Nanobody mutants against a Robl_LC7 domain-containing protein

The target is a Robl_LC7 domain-containing protein from Panagrellus redivivus.

Target sequence: MGISIKQSLQRVLTTTTDVNTIIITDQDGVPIITEGLGEKIRYINTLTNAFATALEQGVKLGLGDLKSWTFVYETQQVVVLARAPFQIYILATPEANTIALTTLIEGHLKPILLELESVYRQVNGNKGF

Starting nanobody, numbered sequentially along the chain: QVQLVESGGGLVQAGGSLKVSCAASGRTISKYVLAWFRQAPGKEREFVSGIDAIRSTEYADSVKGRFTISRDNTKNTVSLQMDSLKPEDTAVYYCAALRFLLFISSDEEFYDYWGQGTQVTVSS

Backbone model:
Amino acid sequence: MGISIKQSLQRVLTTTTDVNTIIITDQDGVPIITEGLGEKIRYINTLTNAFATALEQGVKLGLGDLKSWTFVYETQQVVVLARAPFQIYILATPEANTIALTTLIEGHLKPILLELESVYRQVNGNKGF
Amino acid sequence: QVQLVESGGGLVQAGGSLKVSCAASGRTISKYVLAWFRQAPGKEREFVSGIDAIRSTEYADSVKGRFTISRDNTKNTVSLQMDSLKPEDTAVYYCAALRFLLFISSDEEFYDYWGQGTQVTVSS
Repeated sequence: MGISIKQSLQRVLTTTTDVNTIIITDQDGVPIITEGLGEKIRYINTLTNAFATALEQGVKLGLGDLKSWTFVYETQQVVVLARAPFQIYILATPEANTIALTTLIEGHLKPILLELESVYRQVNGNKGF
Repeated sequence: QVQLVESGGGLVQAGGSLKVSCAASGRTISKYVLAWFRQAPGKEREFVSGIDAIRSTEYADSVKGRFTISRDNTKNTVSLQMDSLKPEDTAVYYCAALRFLLFISSDEEFYDYWGQGTQVTVSS
């Protein structure tokens, strides 16, 4: 059977040189799994709060469902993808092509997200054990 | 915010068994990774075992095969069954929690919530 979820996520980082961190959360912003700068894991709440605010403002403006959100800062860009039931946070170099990066990462993440849906349902239910 | 309280520590003879438990309050532990750390006198605190939200487990090499971690989300508890105890298992045992589903770490710096500890003493 293929690579574990953690190993698969590690491989995404090693094959995408401009990406330094990936964080996958549930719909409520609870972290499920992450790879990259481990010490910065303590900043996850800052990122999830910012995204929650952007989501709320989009609803107030009648814009429909938020699909993605990108901020480019001096030292990093932050790309957040809404891929129900998950939110995906990608921290990358500010020079990376956002669209190309997003397309590549989504392709790599698709099988990981399918496995995570199974795992996430186990968390919300007591199946088989 | 979750509060953690350990119980079940005590004195036991070498070769014996003991179960320590950790009761969580404030929030359900269902979306937390839970871990046990221990600190022997004069030593650094070390990872013993961890269990994630889907009950996947990790163990320090020194306790593999002897210790079993488990969680009961209905009772909001995590437990450590310690069998074949040795004098070198003597330590204060700490329960720790991290609001994360699948990330078990042996690095204590990642855990945000800690109990006060329970003393386990294994006599020869």

All structures, and every gain or loss in binding, are computed rather than measured.

Let's talk about A53I+L101I. It is predicted to hurt binding badly. In the starting binder, L101 in CDR3 rests against target V30, I32 and Y120 and forms a backbone hydrogen bond with target P31, while A53 in CDR2 grazes target V123. The mutant has no reliable pose to show which isoleucine is responsible, and the starting sequence remains the working design.

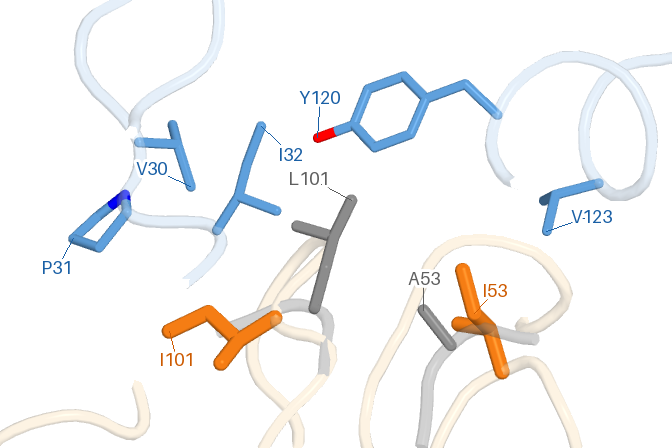
A53I+L101I with target V30, P31, I32, Y120 and V123, showing old side chains in gray, new ones in orange and target residues in blue. Each close-up shows one of several predicted models, with close polar atoms joined by dashes; the text goes by what most predictions agree on, which may be fewer bonds.

F100Y+L101I renders the binder more potent in the prediction. In CDR3, F100 lies along target P31 to T34 and reaches I41 and I44. Tyrosine gives up those last two contacts but hydrogen-bonds to target T34, including its backbone. Binder I101 keeps its contacts with target V30, P31 and I32 and trades Y120 for V123, while binder F103 leaves target I41. A hydroxyl anchoring the ring is a plausible source of the gain, though neither change is tested alone. Both enter the working design.

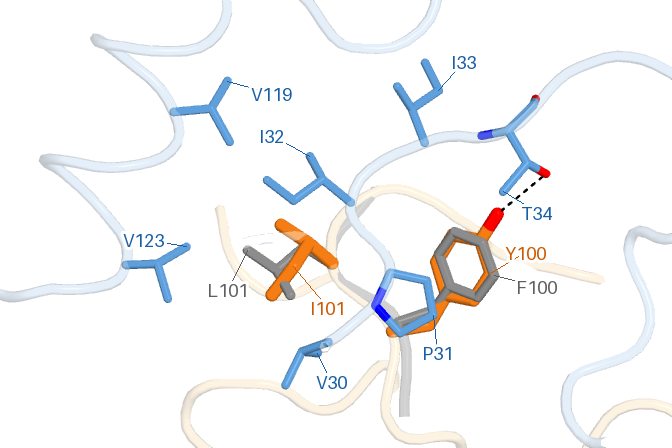
F100Y+L101I with target V30 to T34, V119 and V123.

Note: I101P+D112P is expected to weaken the complex severely. Binder I101 bonds through its backbone to target P31, whereas D112, later in CDR3, now only brushes target I41 and R42. No dependable pose emerges. Proline lacks an amide hydrogen and restricts the backbone, so it may disrupt the pairing at binder position 101.

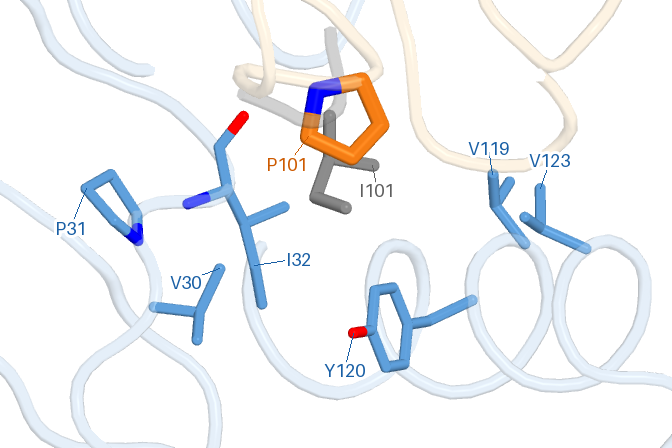
I101P with target V30, P31, I32 and Y120.

Status of Y100E+I101R: predicted affinity greatly diminished versus the working design. The outgoing residues cover a largely nonpolar target patch, V30 to T34 plus V123. The mutant cannot be placed with confidence, perhaps because burying two charged side chains there costs too much in lost hydration.

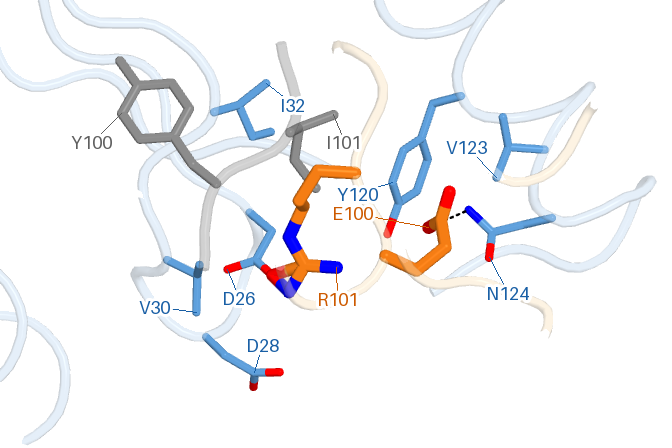
Y100E+I101R with target D26, D28, V30, I32 and Y120.

Introducing Y100M+D112Y is predicted to lower binding. Binder M100 touches target P31 and I41 but loses the tyrosine's packing along I32 to T34 and its hydrogen bonds. Binder Y112 now leans on target R42, and binder A53 and F110 pick up target V123 and G38, respectively. These additions apparently do not make up for the ring and its hydroxyl.

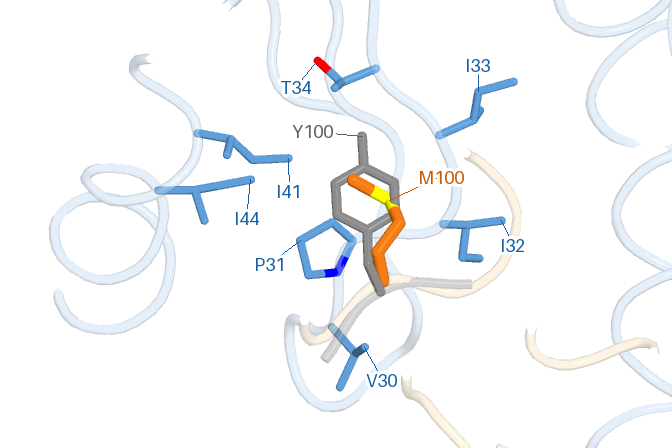
Y100M with target P31 to T34, I41 and I44.

Next is I29L+I101K, which hurts modelled binding badly. Binder I29 in CDR1 has no lasting target contact, while I101 sits among target V30, I32 and V123. A lysine charge among those hydrocarbon side chains is the likelier problem, but there is no trustworthy pose to confirm it.

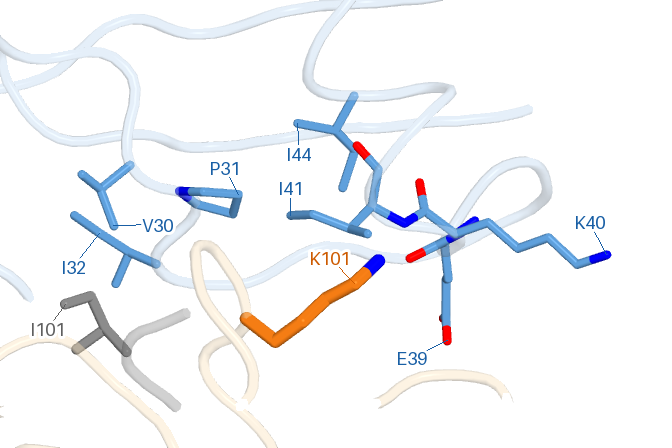
I101K overlaid on the working design's pose, with target V30, P31, I32 and I41.

I54Y+Y100S+I101L+L102F renders the binder far less potent by computation. Binder I54 in CDR2 skims target M1, V119, Q122 and V123. Binder L102 in CDR3 pairs its backbone with target I32 and lies against I32, I33 and V119. Serine removes the ring at binder position 100, and the new aromatics may crowd their sites, but the pose is uncertain and the effects cannot be separated.

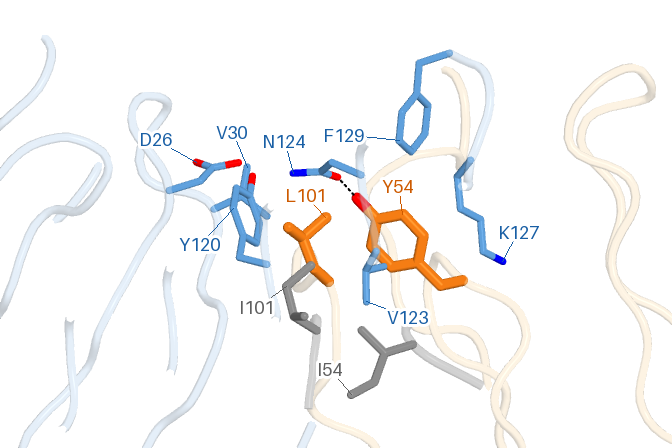
I54Y+I101L with target D26, V30, Y120 and V123.

Note: S30V+K31H is expected to weaken the complex greatly. In CDR1, binder S30 only grazes target V123, but K31 forms salt bridges with target D26 and D28 and contacts V30 and V123. Histidine is shorter and mostly neutral, so lost charge pairing may explain why the mutant finds no convincing pose.

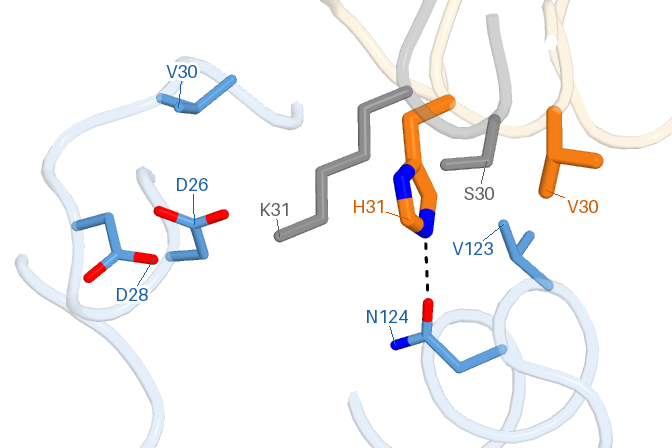
S30V+K31H with target D26, D28, V30 and V123.

Status of K31I+I101T+L102N+D112G: computed affinity sharply diminished, with no reliable pose. The binder loses the charge facing target D26 and D28, and the two side chains against target I32 turn polar. Either could be costly. Glycine at binder position 112 removes little contact but may loosen the loop.

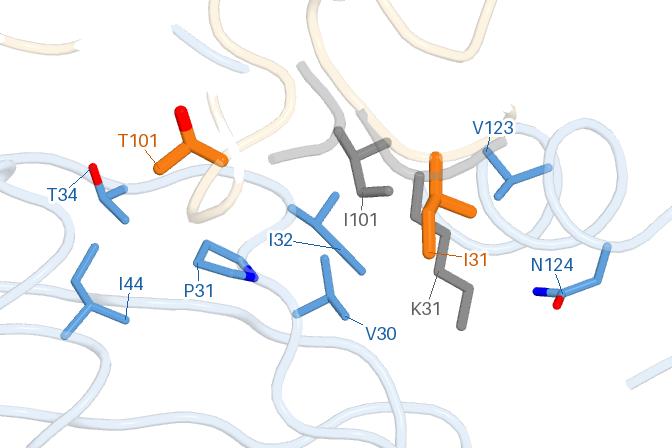
K31I+I101T overlaid on the working design's pose, with target V30, P31, I32 and V123.

Introducing I54Y+Y100F is predicted to lower binding steeply. Phenylalanine lacks the hydroxyl available to bond with target T34, and tyrosine adds bulk where binder I54 lightly meets the target helix at V119 to V123. The mutant's placement is uncertain. Since the starting binder docks with F100, the missing hydroxyl is probably only part of the explanation.

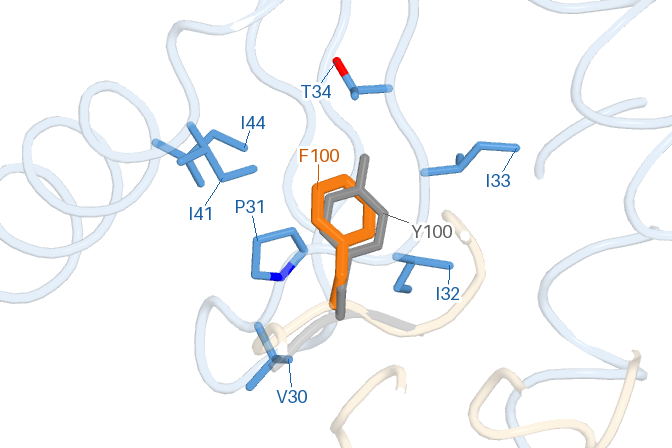
Y100F with target P31 to T34, I41 and I44.

Let's turn to I54V+I101V. It hurts predicted binding. Each side chain loses one carbon, and binder V54 stays marginal at target V119 and V123. Binder V101 keeps the backbone bond to target P31 and the contact with I32, but exchanges V30 and V123 for Y120. Binder A53 gains target V123 as binder L102 loses target V119. The smaller residues seem to fill this surface less well.

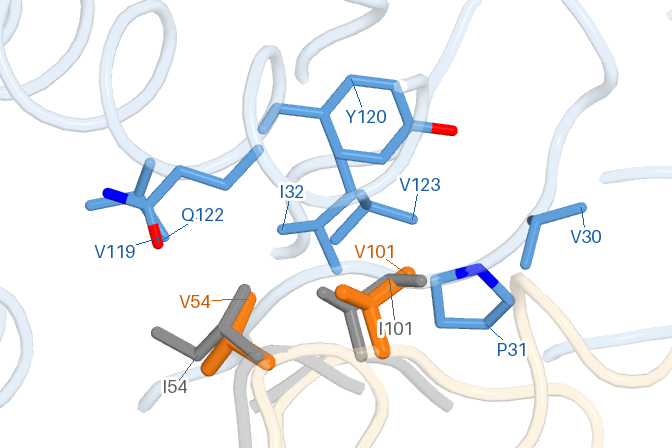
I54V+I101V with target P31, I32, V119, Y120 and V123.

S30N+Y100P renders the modelled binder much less potent and leaves it without a credible pose. Binder S30 has little contact to lose. Proline at binder position 100 removes the ring lying along target P31 to T34, and may also distort the neighboring backbone that pairs with the target.

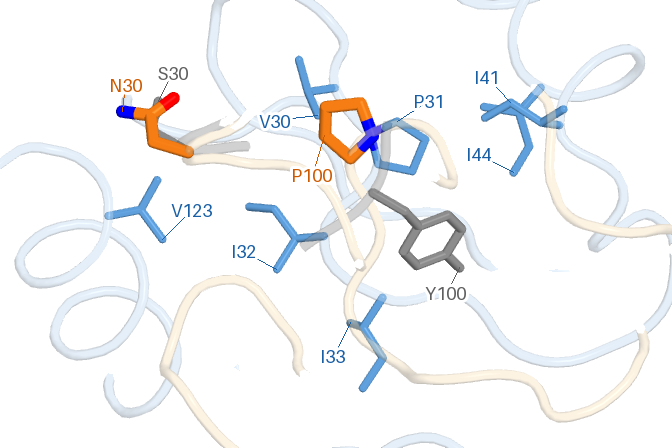
S30N+Y100P overlaid on the working design's pose, with target P31, I32, I33 and V123.

Note: A53V+I101W+E108P+E109D is expected to strengthen the complex. Binder W101 retains the contacts with target V30 and I32 and the backbone bond to P31. It leaves target V123, reaches D26 and Y120, and hydrogen-bonds to D26. An indole, broad and nonpolar with one NH donor, plausibly suits this hydrophobic patch with an acidic rim. Binder V53 still just grazes target V123, and CDR3 positions 108 and 109 make no steady contact before or after. The pose also shifts and binder L102 loses target V119, so tryptophan cannot take sole credit. All four changes join the working design.

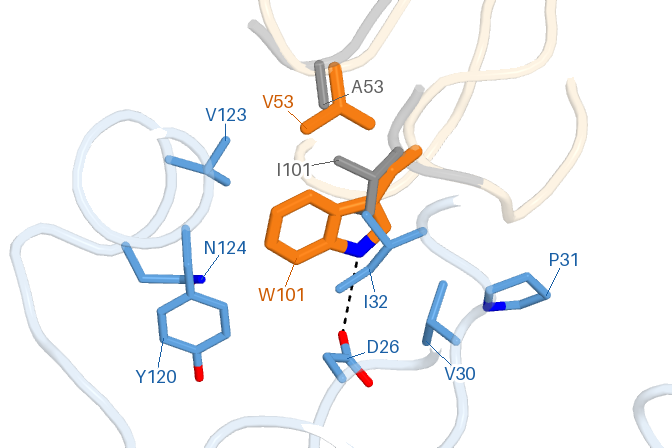
A53V+I101W with target D26, V30, I32, Y120 and V123.

Status of Y100S+W101L: predicted affinity far below that of the new working design. Binder Y100 now lies against target P31, I32 and I41 and bonds to T34, while W101 spans target D26 to Y120 across the site. Removing both rings probably strips away much of the buried surface, and no reliable pose remains.

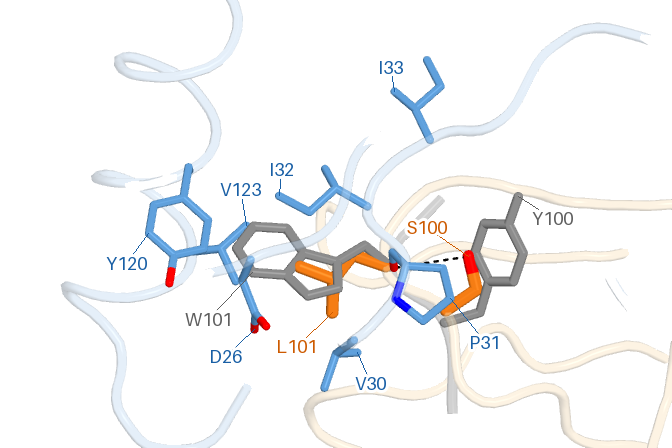
Y100S+W101L with target D26, V30 to I33 and Y120.

Introducing K31R+W101L is expected to lower binding sharply, and the pose becomes uncertain. Arginine keeps the charge that binder K31 offers target D26 and D28, but alters its reach and shape. Leucine fits position 101 in the starting binder, yet cannot supply the indole's breadth or hydrogen bond. Either change may be responsible.

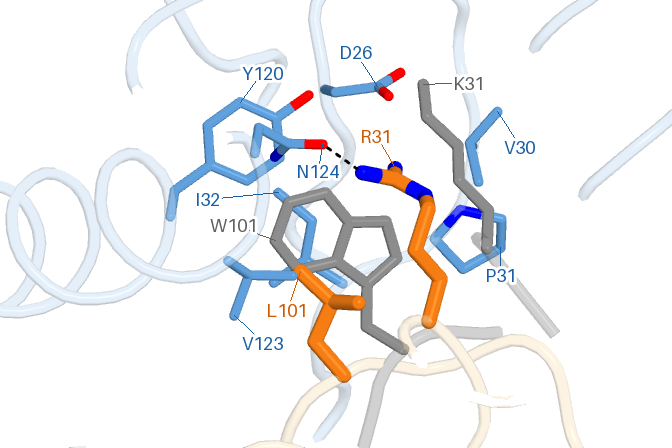
K31R+W101L with target D26, V30, I32 and Y120.

Consider Y100S+W101M, which hurts computed binding badly. Methionine is long and nonpolar but offers no flat face to target I32 and Y120, and serine is too small to cover target P31 and I41 as tyrosine does. With no dependable pose, the loss of both rings is again only the likely cause.

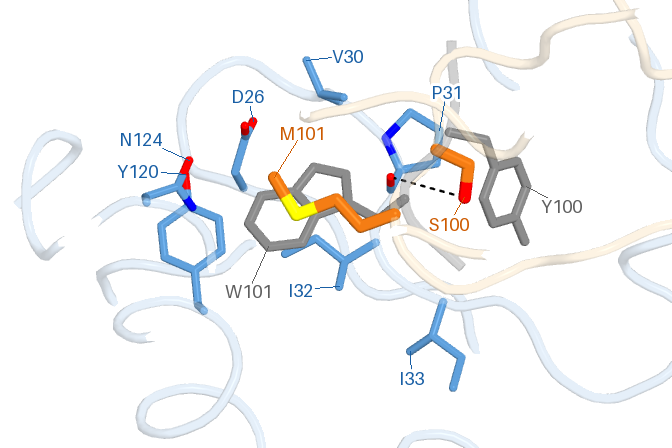
Y100S+W101M with target D26, V30 to I33 and Y120.

I104V+D112A renders the binder more potent, as modelled. Neither CDR3 position holds a steady target contact before or after, so local contacts do not explain the gain. Elsewhere, binder I54 gains target Q122 and binder Y100 regains target I33 and T34, while binder W101 loses target V30 and its hydrogen bond to D26. The smaller side chains may let the loop settle differently. Both changes are carried into the working design.

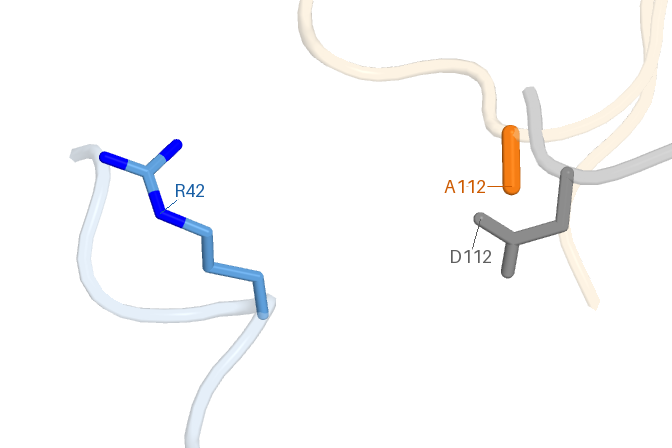
D112A with target R42.

Note: W101L+L102F is expected to weaken the complex severely. Binder W101 now touches target D26, I32, V119, Y120 and V123, and binder L102 fits against target I32 and V119 while bonding to the I32 backbone. Moving the aromatic bulk one position along may underfill one site and crowd the other, though the mutant gives no firm pose to check.

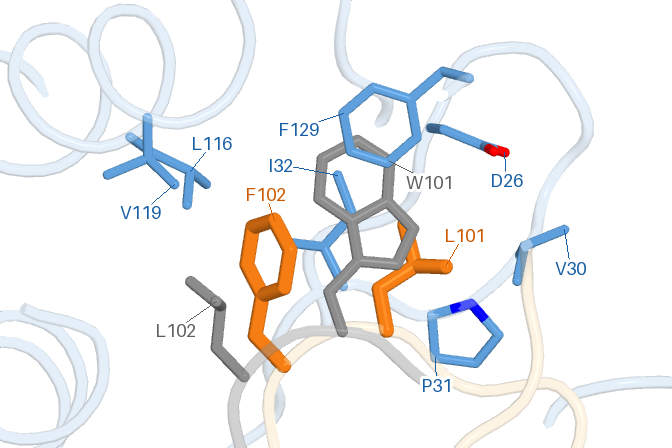
W101L+L102F with target D26, I32, L116 and V119.

The best design overall is A53V+F100Y+L101W+I104V+E108P+E109D+D112A relative to the start. It is predicted to bind far better than the starting nanobody, with a confidently modelled interface.

Final sequence: QVQLVESGGGLVQAGGSLKVSCAASGRTISKYVLAWFRQAPGKEREFVSGIDVIRSTEYADSVKGRFTISRDNTKNTVSLQMDSLKPEDTAVYYCAALRYWLFVSSDPDFYAYWGQGTQVTVSS

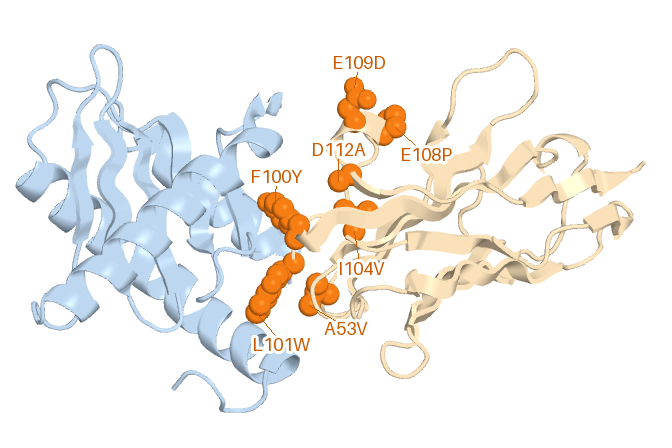
The whole final complex, with the target in pale blue, the binder in pale orange and side chains that differ from the start as orange spheres.

The predictions favor a binder whose CDR3 positions 100 to 102 lie along target P31 to T34, with the backbones of 101 and 102 bonded to target P31 and I32. They favor tyrosine at 100, for packing and hydrogen bonding to target T34, and tryptophan at 101, bridging target I32 and the V119 to V123 helix. The tryptophan's breadth seems to matter more than its side-chain hydrogen bond, which the best design lacks. Leucine at binder position 102 and lysine at 31, paired with target D26 and D28, are best retained, although their replacements always come with other changes. Around this core, binder V53 and I54 add nonpolar contact with the same helix, binder R99 meets target V30, and binder F103 meets target K6.

Binder positions 104, 108, 109 and 112 make no steady contact in the final design and accept some substitutions. The predictions argue against proline, charge or small side chains at binder positions 100 and 101, against losing the lysine at 31 and, more tentatively, against aromatic bulk at 54 or 102.